Researcher: The target is a DUF2190 family protein from Eubacteriales, possibly one domain of it: MKVGFKGFKEQVLTFLAAEPVTAGSSVTVADSGLISNSKADEEFAGIATQGGDKFAPVMISGYTKLSYTAGTPKCGWQYLTADGSGGVKIAASGKQARLVVEIDTDQKTIGVIL

The starting design is a 66-residue minibinder: SEREMLEEFARLLRRILREKGHKLSRKVRRIMRDMIREIDEGTADDELREFARFVLRTGDFVAQLQ

Predicted starting complex, target first:
């Protein structure tokens, strides 16, 4: 039986964008009030919920599904980094682990608490 | 009106620059001044209009840079 996580309270903040961002992309805080696309192997601050050329809303906490492009995810505390193309990958180490609560190997996604 | 909304947003940006500009990077200040110029010149695009409307409605833009 699969448990649904819809309704988990999310936190979204709106930032200026240093460069265009796309919906679903991992982003890093580049400066006060400013985000940029996360580079490969960079830890990310959140996920842009909409795309924009000049600004974007960023989910900084809450439940979300993320596409992973490398590594083997496990449920539990996992280190995640950006893959450089808007997605994420499973890292061996990092500064802050994220809680993986769901894995879908067919879609190559993880359900994660940010 | 949308003109009045955009003028209100430009006033907000000027206040942020005046009160908190010393804590912002040159790049962020430049982006904010560019937005103000586009509003003043009547050349604001749809994205800027949407951003202005959203920030005024919600009070966000990273909580008005605290």

How does it sit?

Modeller: Every structure and outcome here is computed, and none is measured. The binder's second and third helices lie against the target's strands, with Val28, Ile31, Phe51 and Phe54 covering a patch formed by target Thr14, Leu16, Leu34 and Phe55. Binder Glu38, Asp45 and Glu47 meet the target loop around Lys54, while the binder's tail, from Asp60 to Val62, runs along the strand carrying target Thr14.

Researcher: The first mutant combines Lys23Leu and Leu24Glu. What do those residues touch, and how does it fare?

Modeller: Both only graze target Ser32. The mutant is a poorer predicted binder, and no reliable placement on the target emerges. Such faint contacts don't explain the loss, though the mutations might disturb the turn after the binder's first helix.

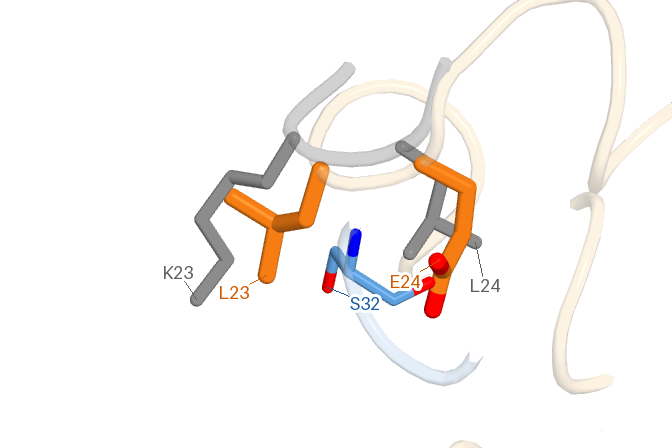
Lys23Leu and Leu24Glu near target Ser32, with old side chains gray, new ones orange and target residues blue. Here and below, any dashes link polar atoms that lie close in one sampled model; only those that persist from model to model count as bonds in the text.

Researcher: What about Glu47Pro, in the third helix?

Modeller: Glu47 lies against target Gly52 through Phe55 and hydrogen bonds to the backbone of Asp53 and Lys54, despite Asp53's nearby negative charge. Proline is disfavored by the calculation, which leaves the binder's position uncertain. Its ring cannot accept hydrogen bonds as a carboxylate does, so the grip on this loop probably goes.

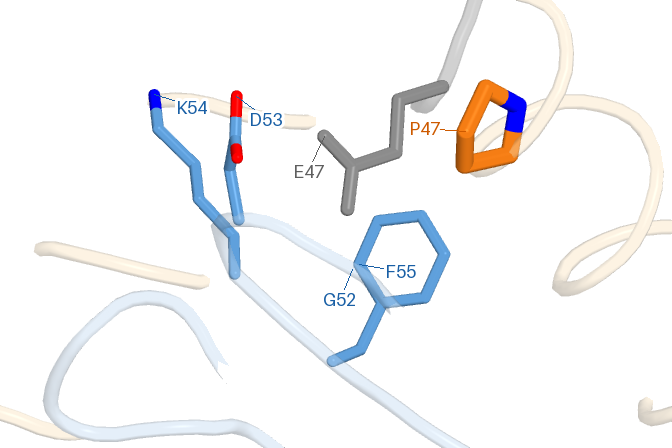
Glu47Pro beside target Gly52, Asp53, Lys54 and Phe55.

Researcher: And Ser25Asp with Asp45Arg?

Modeller: Ser25 hydrogen bonds to target Asp31, and Asp45 forms a salt bridge with target Lys54. The pair brings a predicted loss, with no dependable arrangement of the complex. Each mutation puts a like charge near a former partner, so either could be responsible.

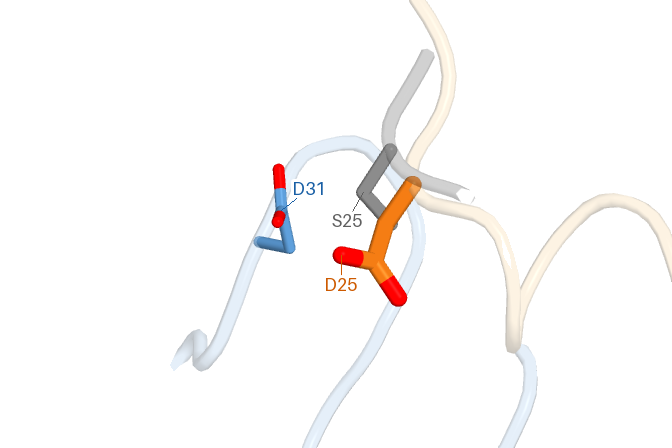
Ser25Asp beside target Asp31.

Researcher: What does Glu38Gln do?

Modeller: Glu38, in the second helix, also forms a salt bridge with target Lys54. The modelled interface is about as good as before, so the starting design remains the running best. Glutamine only brushes the lysine, suggesting that this bridge contributes little.

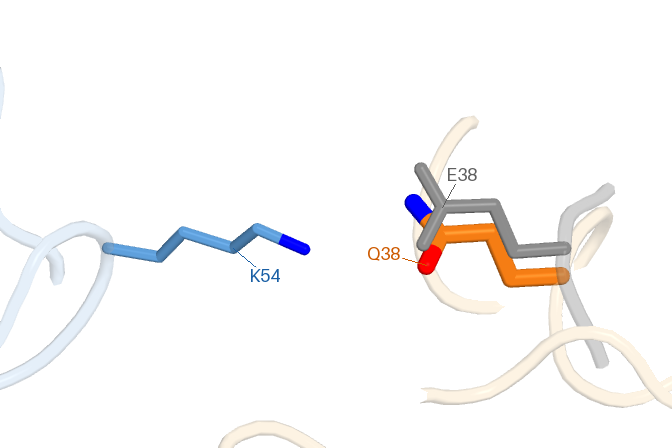
Glu38Gln beside target Lys54.

Researcher: Suppose Glu38Val comes with Phe61Leu.

Modeller: Glu38 has that same bridge, and Phe61, in the tail, rests on target Leu16. Here the modelled interface deteriorates, and the binder cannot be placed with confidence. Since the bridge seems dispensable, the smaller side chain at 61 is a suspect, but valine also suits helices less well than glutamate does.

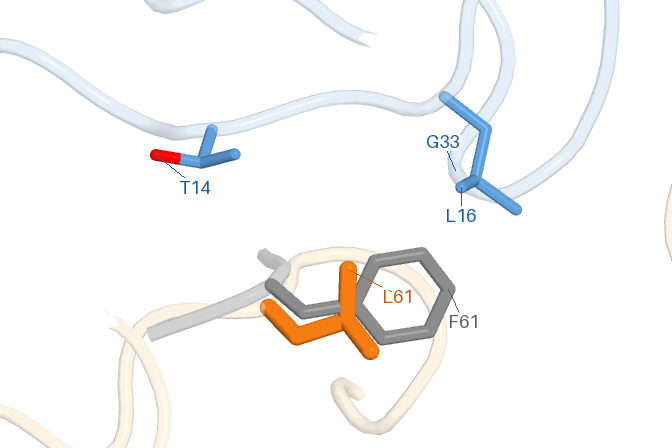
Phe61Leu among target Thr14, Leu16 and Gly33.

Researcher: How about Lys27Gln with Glu38Asp?

Modeller: Lys27, in the second helix, skims target Ala18 and Leu34, while Glu38 pairs with target Lys54. There is no appreciable predicted change, and neither mutation is kept. Gln27 settles against Leu34, and the shorter Asp38 loses steady contact with the target. The effects could cancel, but the result also fits an expendable bridge.

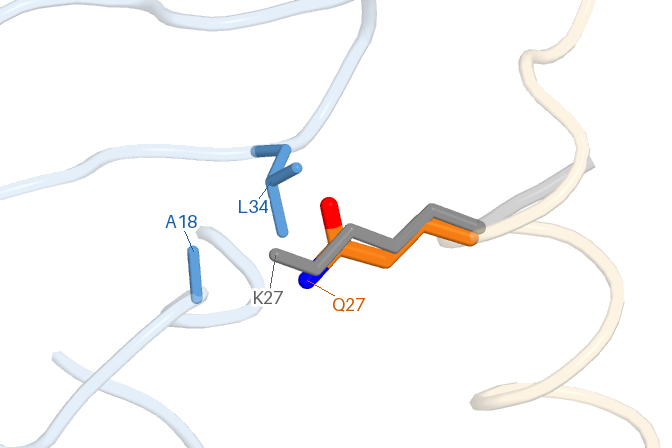
Lys27Gln near target Ala18 and Leu34.

Researcher: And Lys27Ile alone?

Modeller: It replaces the same lysine at the edge of target Ala18 and Leu34. The calculation is essentially indifferent, so the running best stands. Isoleucine hardly reaches Leu34, and the position is probably too peripheral for a hydrophobic side chain to bury much surface.

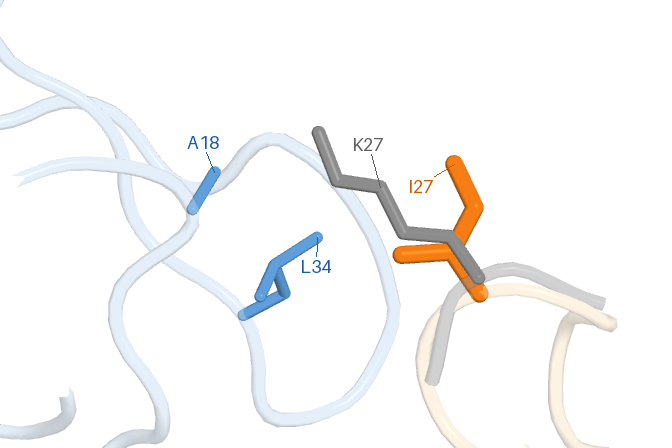
Lys27Ile near target Ala18 and Leu34.

Researcher: What happens with Ile31Lys and Phe51Met?

Modeller: Ile31, in the second helix, contacts target Leu16, and Phe51, in the third, covers target Thr14, Leu16 and Phe55. This mutant is a far better predicted binder and becomes the running best. Lys31 lies along Leu16 and Leu34 and hydrogen bonds to the backbone of target Ala17. Met51 keeps Leu16 and Phe55.

Elsewhere, binder Glu50 now meets target Phe55, binder Phe54 reaches target Pro57, and binder Val55 meets target Thr14. Lysine offers a greasy stem with a polar tip, and flexible methionine may let the third helix settle differently, but their contributions can't be separated.

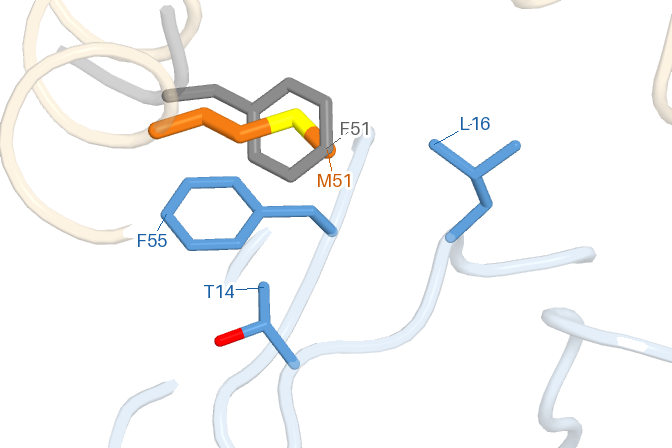
Phe51Met among target Thr14, Leu16 and Phe55.

Researcher: With those carried forward, what about Phe54Arg?

Modeller: Binder Phe54 now rests on target Pro57. Arginine gives a predicted gain and joins the running best. It retains Pro57 and adds a hydrogen bond to target Gln50, which phenylalanine cannot make and which plausibly explains the benefit.

The tail adjusts too. Asp60 packs less against target Thr14 but now pairs with it backbone to backbone, Phe61 gains Thr14, and Val62 gains target Leu13. Binder Met51 loses touch with target Leu16.

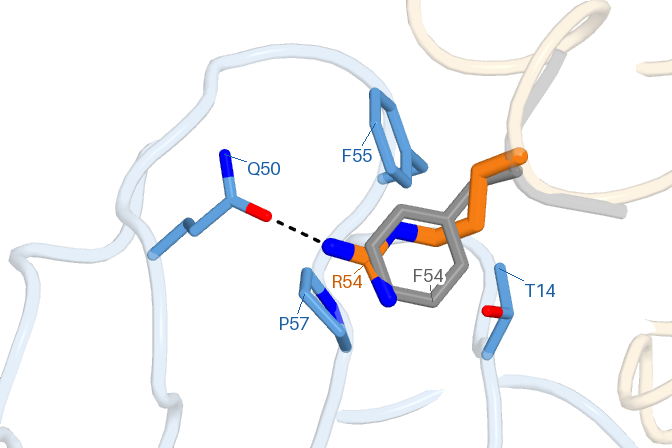
Phe54Arg with target Thr14, Gln50, Phe55 and Pro57.

Researcher: What does Val55Ile do next door?

Modeller: Binder Val55 sits against target Thr14. The modelled interface holds about level, and valine stays. Isoleucine makes the same contact, so its extra carbon apparently finds nothing useful to fill.

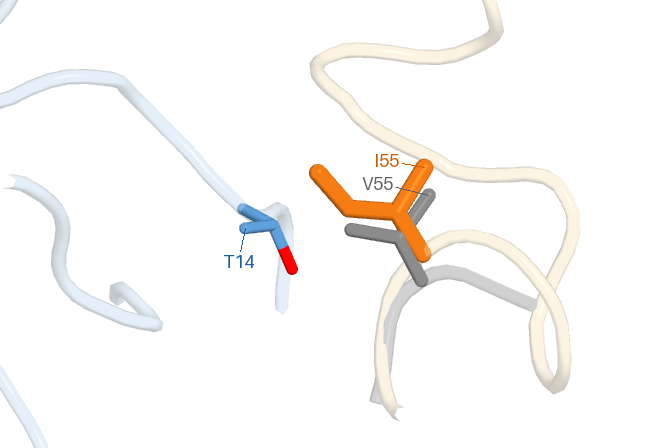
Val55Ile beside target Thr14.

Researcher: And Asp45Trp together with Asp60Phe?

Modeller: Asp45 bridges to target Lys54. Asp60 touches target Leu13 and hydrogen bonds to Thr14 through both backbone and side chain. The calculation strongly disfavors this mutant and finds no trustworthy binding position. Bulky aromatics remove the charge pairing and the side-chain hydrogen bond, and may distort both binder loops. Either mutation could account for the damage.

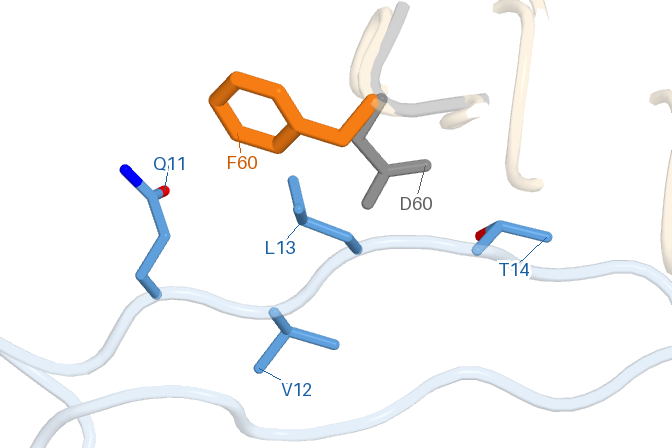
Asp60Phe beside target Gln11, Val12, Leu13 and Thr14.

Researcher: Phe61Tyr adds just a hydroxyl. How does that go?

Modeller: Phe61 lies on target Thr14 and Leu16. Tyrosine makes a poorer predicted binder. It keeps Leu16, trades Thr14 for target Phe15 and Gly33, and hydrogen bonds to the Gly33 backbone, while binder Met51 regains Leu16. However, binder Asp60 loses its backbone-to-backbone bond with Thr14, though it still bonds to that backbone another way, and Val62 leaves target Leu13. Accommodating the hydroxyl may pull the tail out of line with the strand.

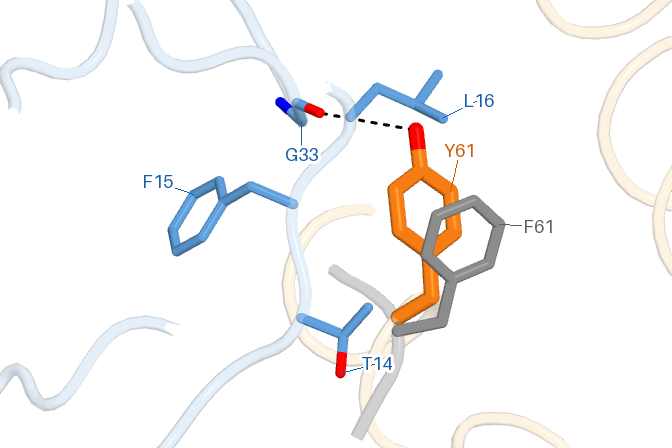
Phe61Tyr among target Thr14, Phe15, Leu16 and Gly33.

Researcher: Further along the tail, what about Ala63Pro?

Modeller: Ala63 has no lasting contact with the target. With proline the modelled interface improves, making this the running best. Pro63 rests on target Gly33, binder Gln66 hydrogen bonds to target Ser32, and binder Val28 picks up target Leu16. Proline restricts the backbone, so it may hold the tail in a shape that fits.

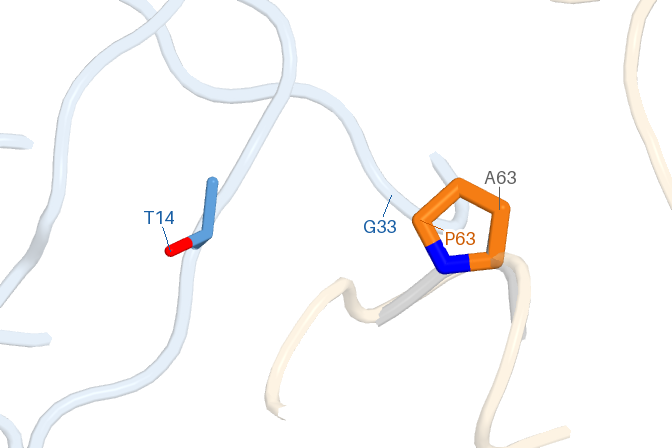
Ala63Pro near target Thr14 and Gly33.

Researcher: How does Glu47Gln with Met51Val compare?

Modeller: Glu47 now hydrogen bonds to the backbone of target Asp53, Lys54 and Phe55, and Met51 leans on Phe55. The predicted loss is large. Yet Gln47 keeps those bonds and adds one to Asp53, and Val51 still touches Phe55. Gln47 does stop packing against Phe55, and binder Asp45 ends up near the like charge of Asp53, although binder Pro63 gains target Leu16.

The contacts explain this only partly. A neutral amide may hold the loop less firmly than a carboxylate, or valine may fill its space poorly.

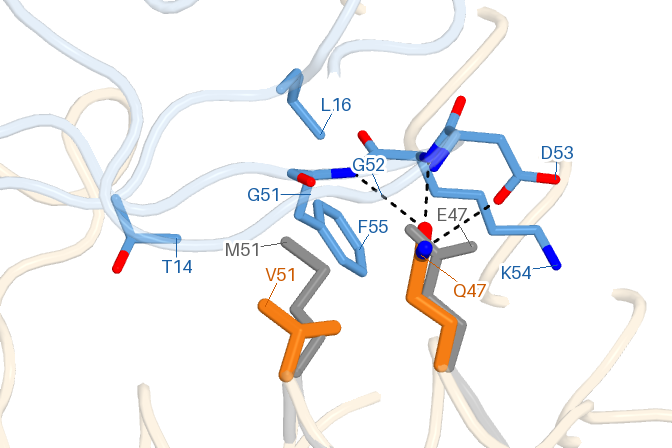
Glu47Gln and Met51Val with target Thr14, Leu16 and the stretch from Gly51 to Phe55.

Researcher: And Glu50Val?

Modeller: Binder Glu50 lies against target Phe55. The mutant is neither a better nor a poorer predicted binder to any clear degree, so glutamate stays. Valine scarcely reaches the ring, suggesting that this contact matters little.

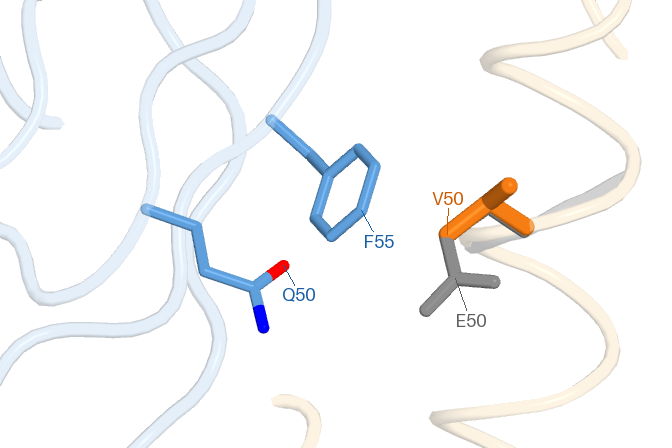
Glu50Val near target Gln50 and Phe55.

Researcher: What about Lys23Phe with Glu47Arg?

Modeller: Lys23 grazes target Ser32, and Glu47 is bonded to the backbone from target Asp53 to Phe55. The modelled interface deteriorates sharply. Phe23 still only grazes Ser32, while Arg47 loses the hydrogen bonds and merely skims the loop. Arginine might seem a match for Asp53, but it cannot accept bonds from backbone amides. That is the likelier cause, although a cost from Phe23 can't be excluded.

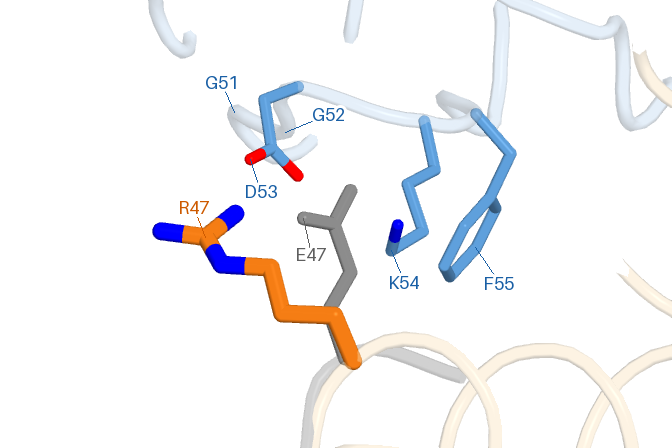
Glu47Arg beside the target stretch from Gly51 to Phe55.

Researcher: And Glu50Asp?

Modeller: This shortens the binder side chain lying on target Phe55. The prediction is about unchanged, and the mutation isn't kept. Asp50 exchanges that contact for a hydrogen bond to target Gln50, apparently an even trade at a tolerant position.

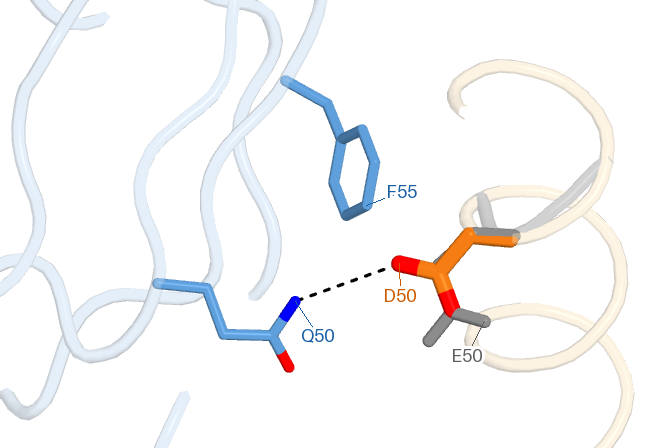
Glu50Asp near target Gln50 and Phe55.

Researcher: Which design is best overall?

Modeller: The one carrying Ile31Lys, Phe51Met, Phe54Arg and Ala63Pro: SEREMLEEFARLLRRILREKGHKLSRKVRRKMRDMIREIDEGTADDELREMARRVLRTGDFVPQLQ

It is a far better predicted binder than the start, and its interface is modelled with confidence.

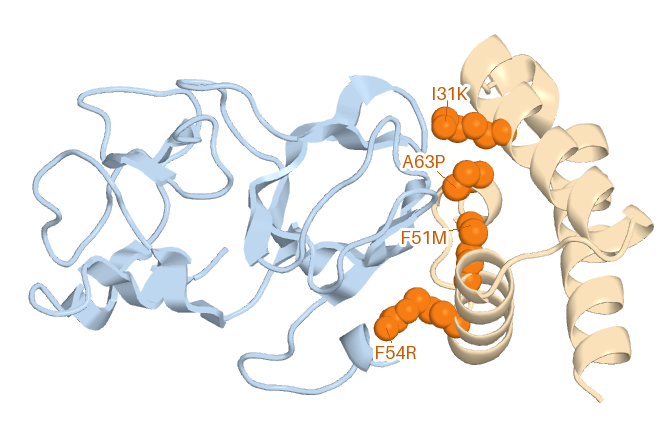
The whole final complex, with the target pale blue, the binder pale orange and side chains that differ from the start as orange spheres.

Researcher: So what does this target want from a binder?

Modeller: The predictions favor glutamate at binder position 47, accepting hydrogen bonds from the backbone of target Asp53 to Phe55. They also favor a tail aligned with the strand at target Thr14, with Asp60 and Val62 bonding to that residue, Phe61 covering target Leu16 and a rigid Pro63 against target Gly33.

Around the hydrophobic patch, they favor long side chains with polar tips: Arg54 reaching target Gln50 and Pro57, and Lys31 reaching target Ala17 and Leu34. Lys31 is supported only jointly with the flexible Met51 on target Phe55. Binder positions 27, 38, 50 and 55 tolerate some changes without predicted benefit.

The calculations argue against replacing Glu47 or putting tyrosine at 61. Less certainly, since these come only in pairs, they discourage like charges facing target Asp31 or Lys54, aromatics at binder positions 45 and 60, and smaller side chains at 51 and 61.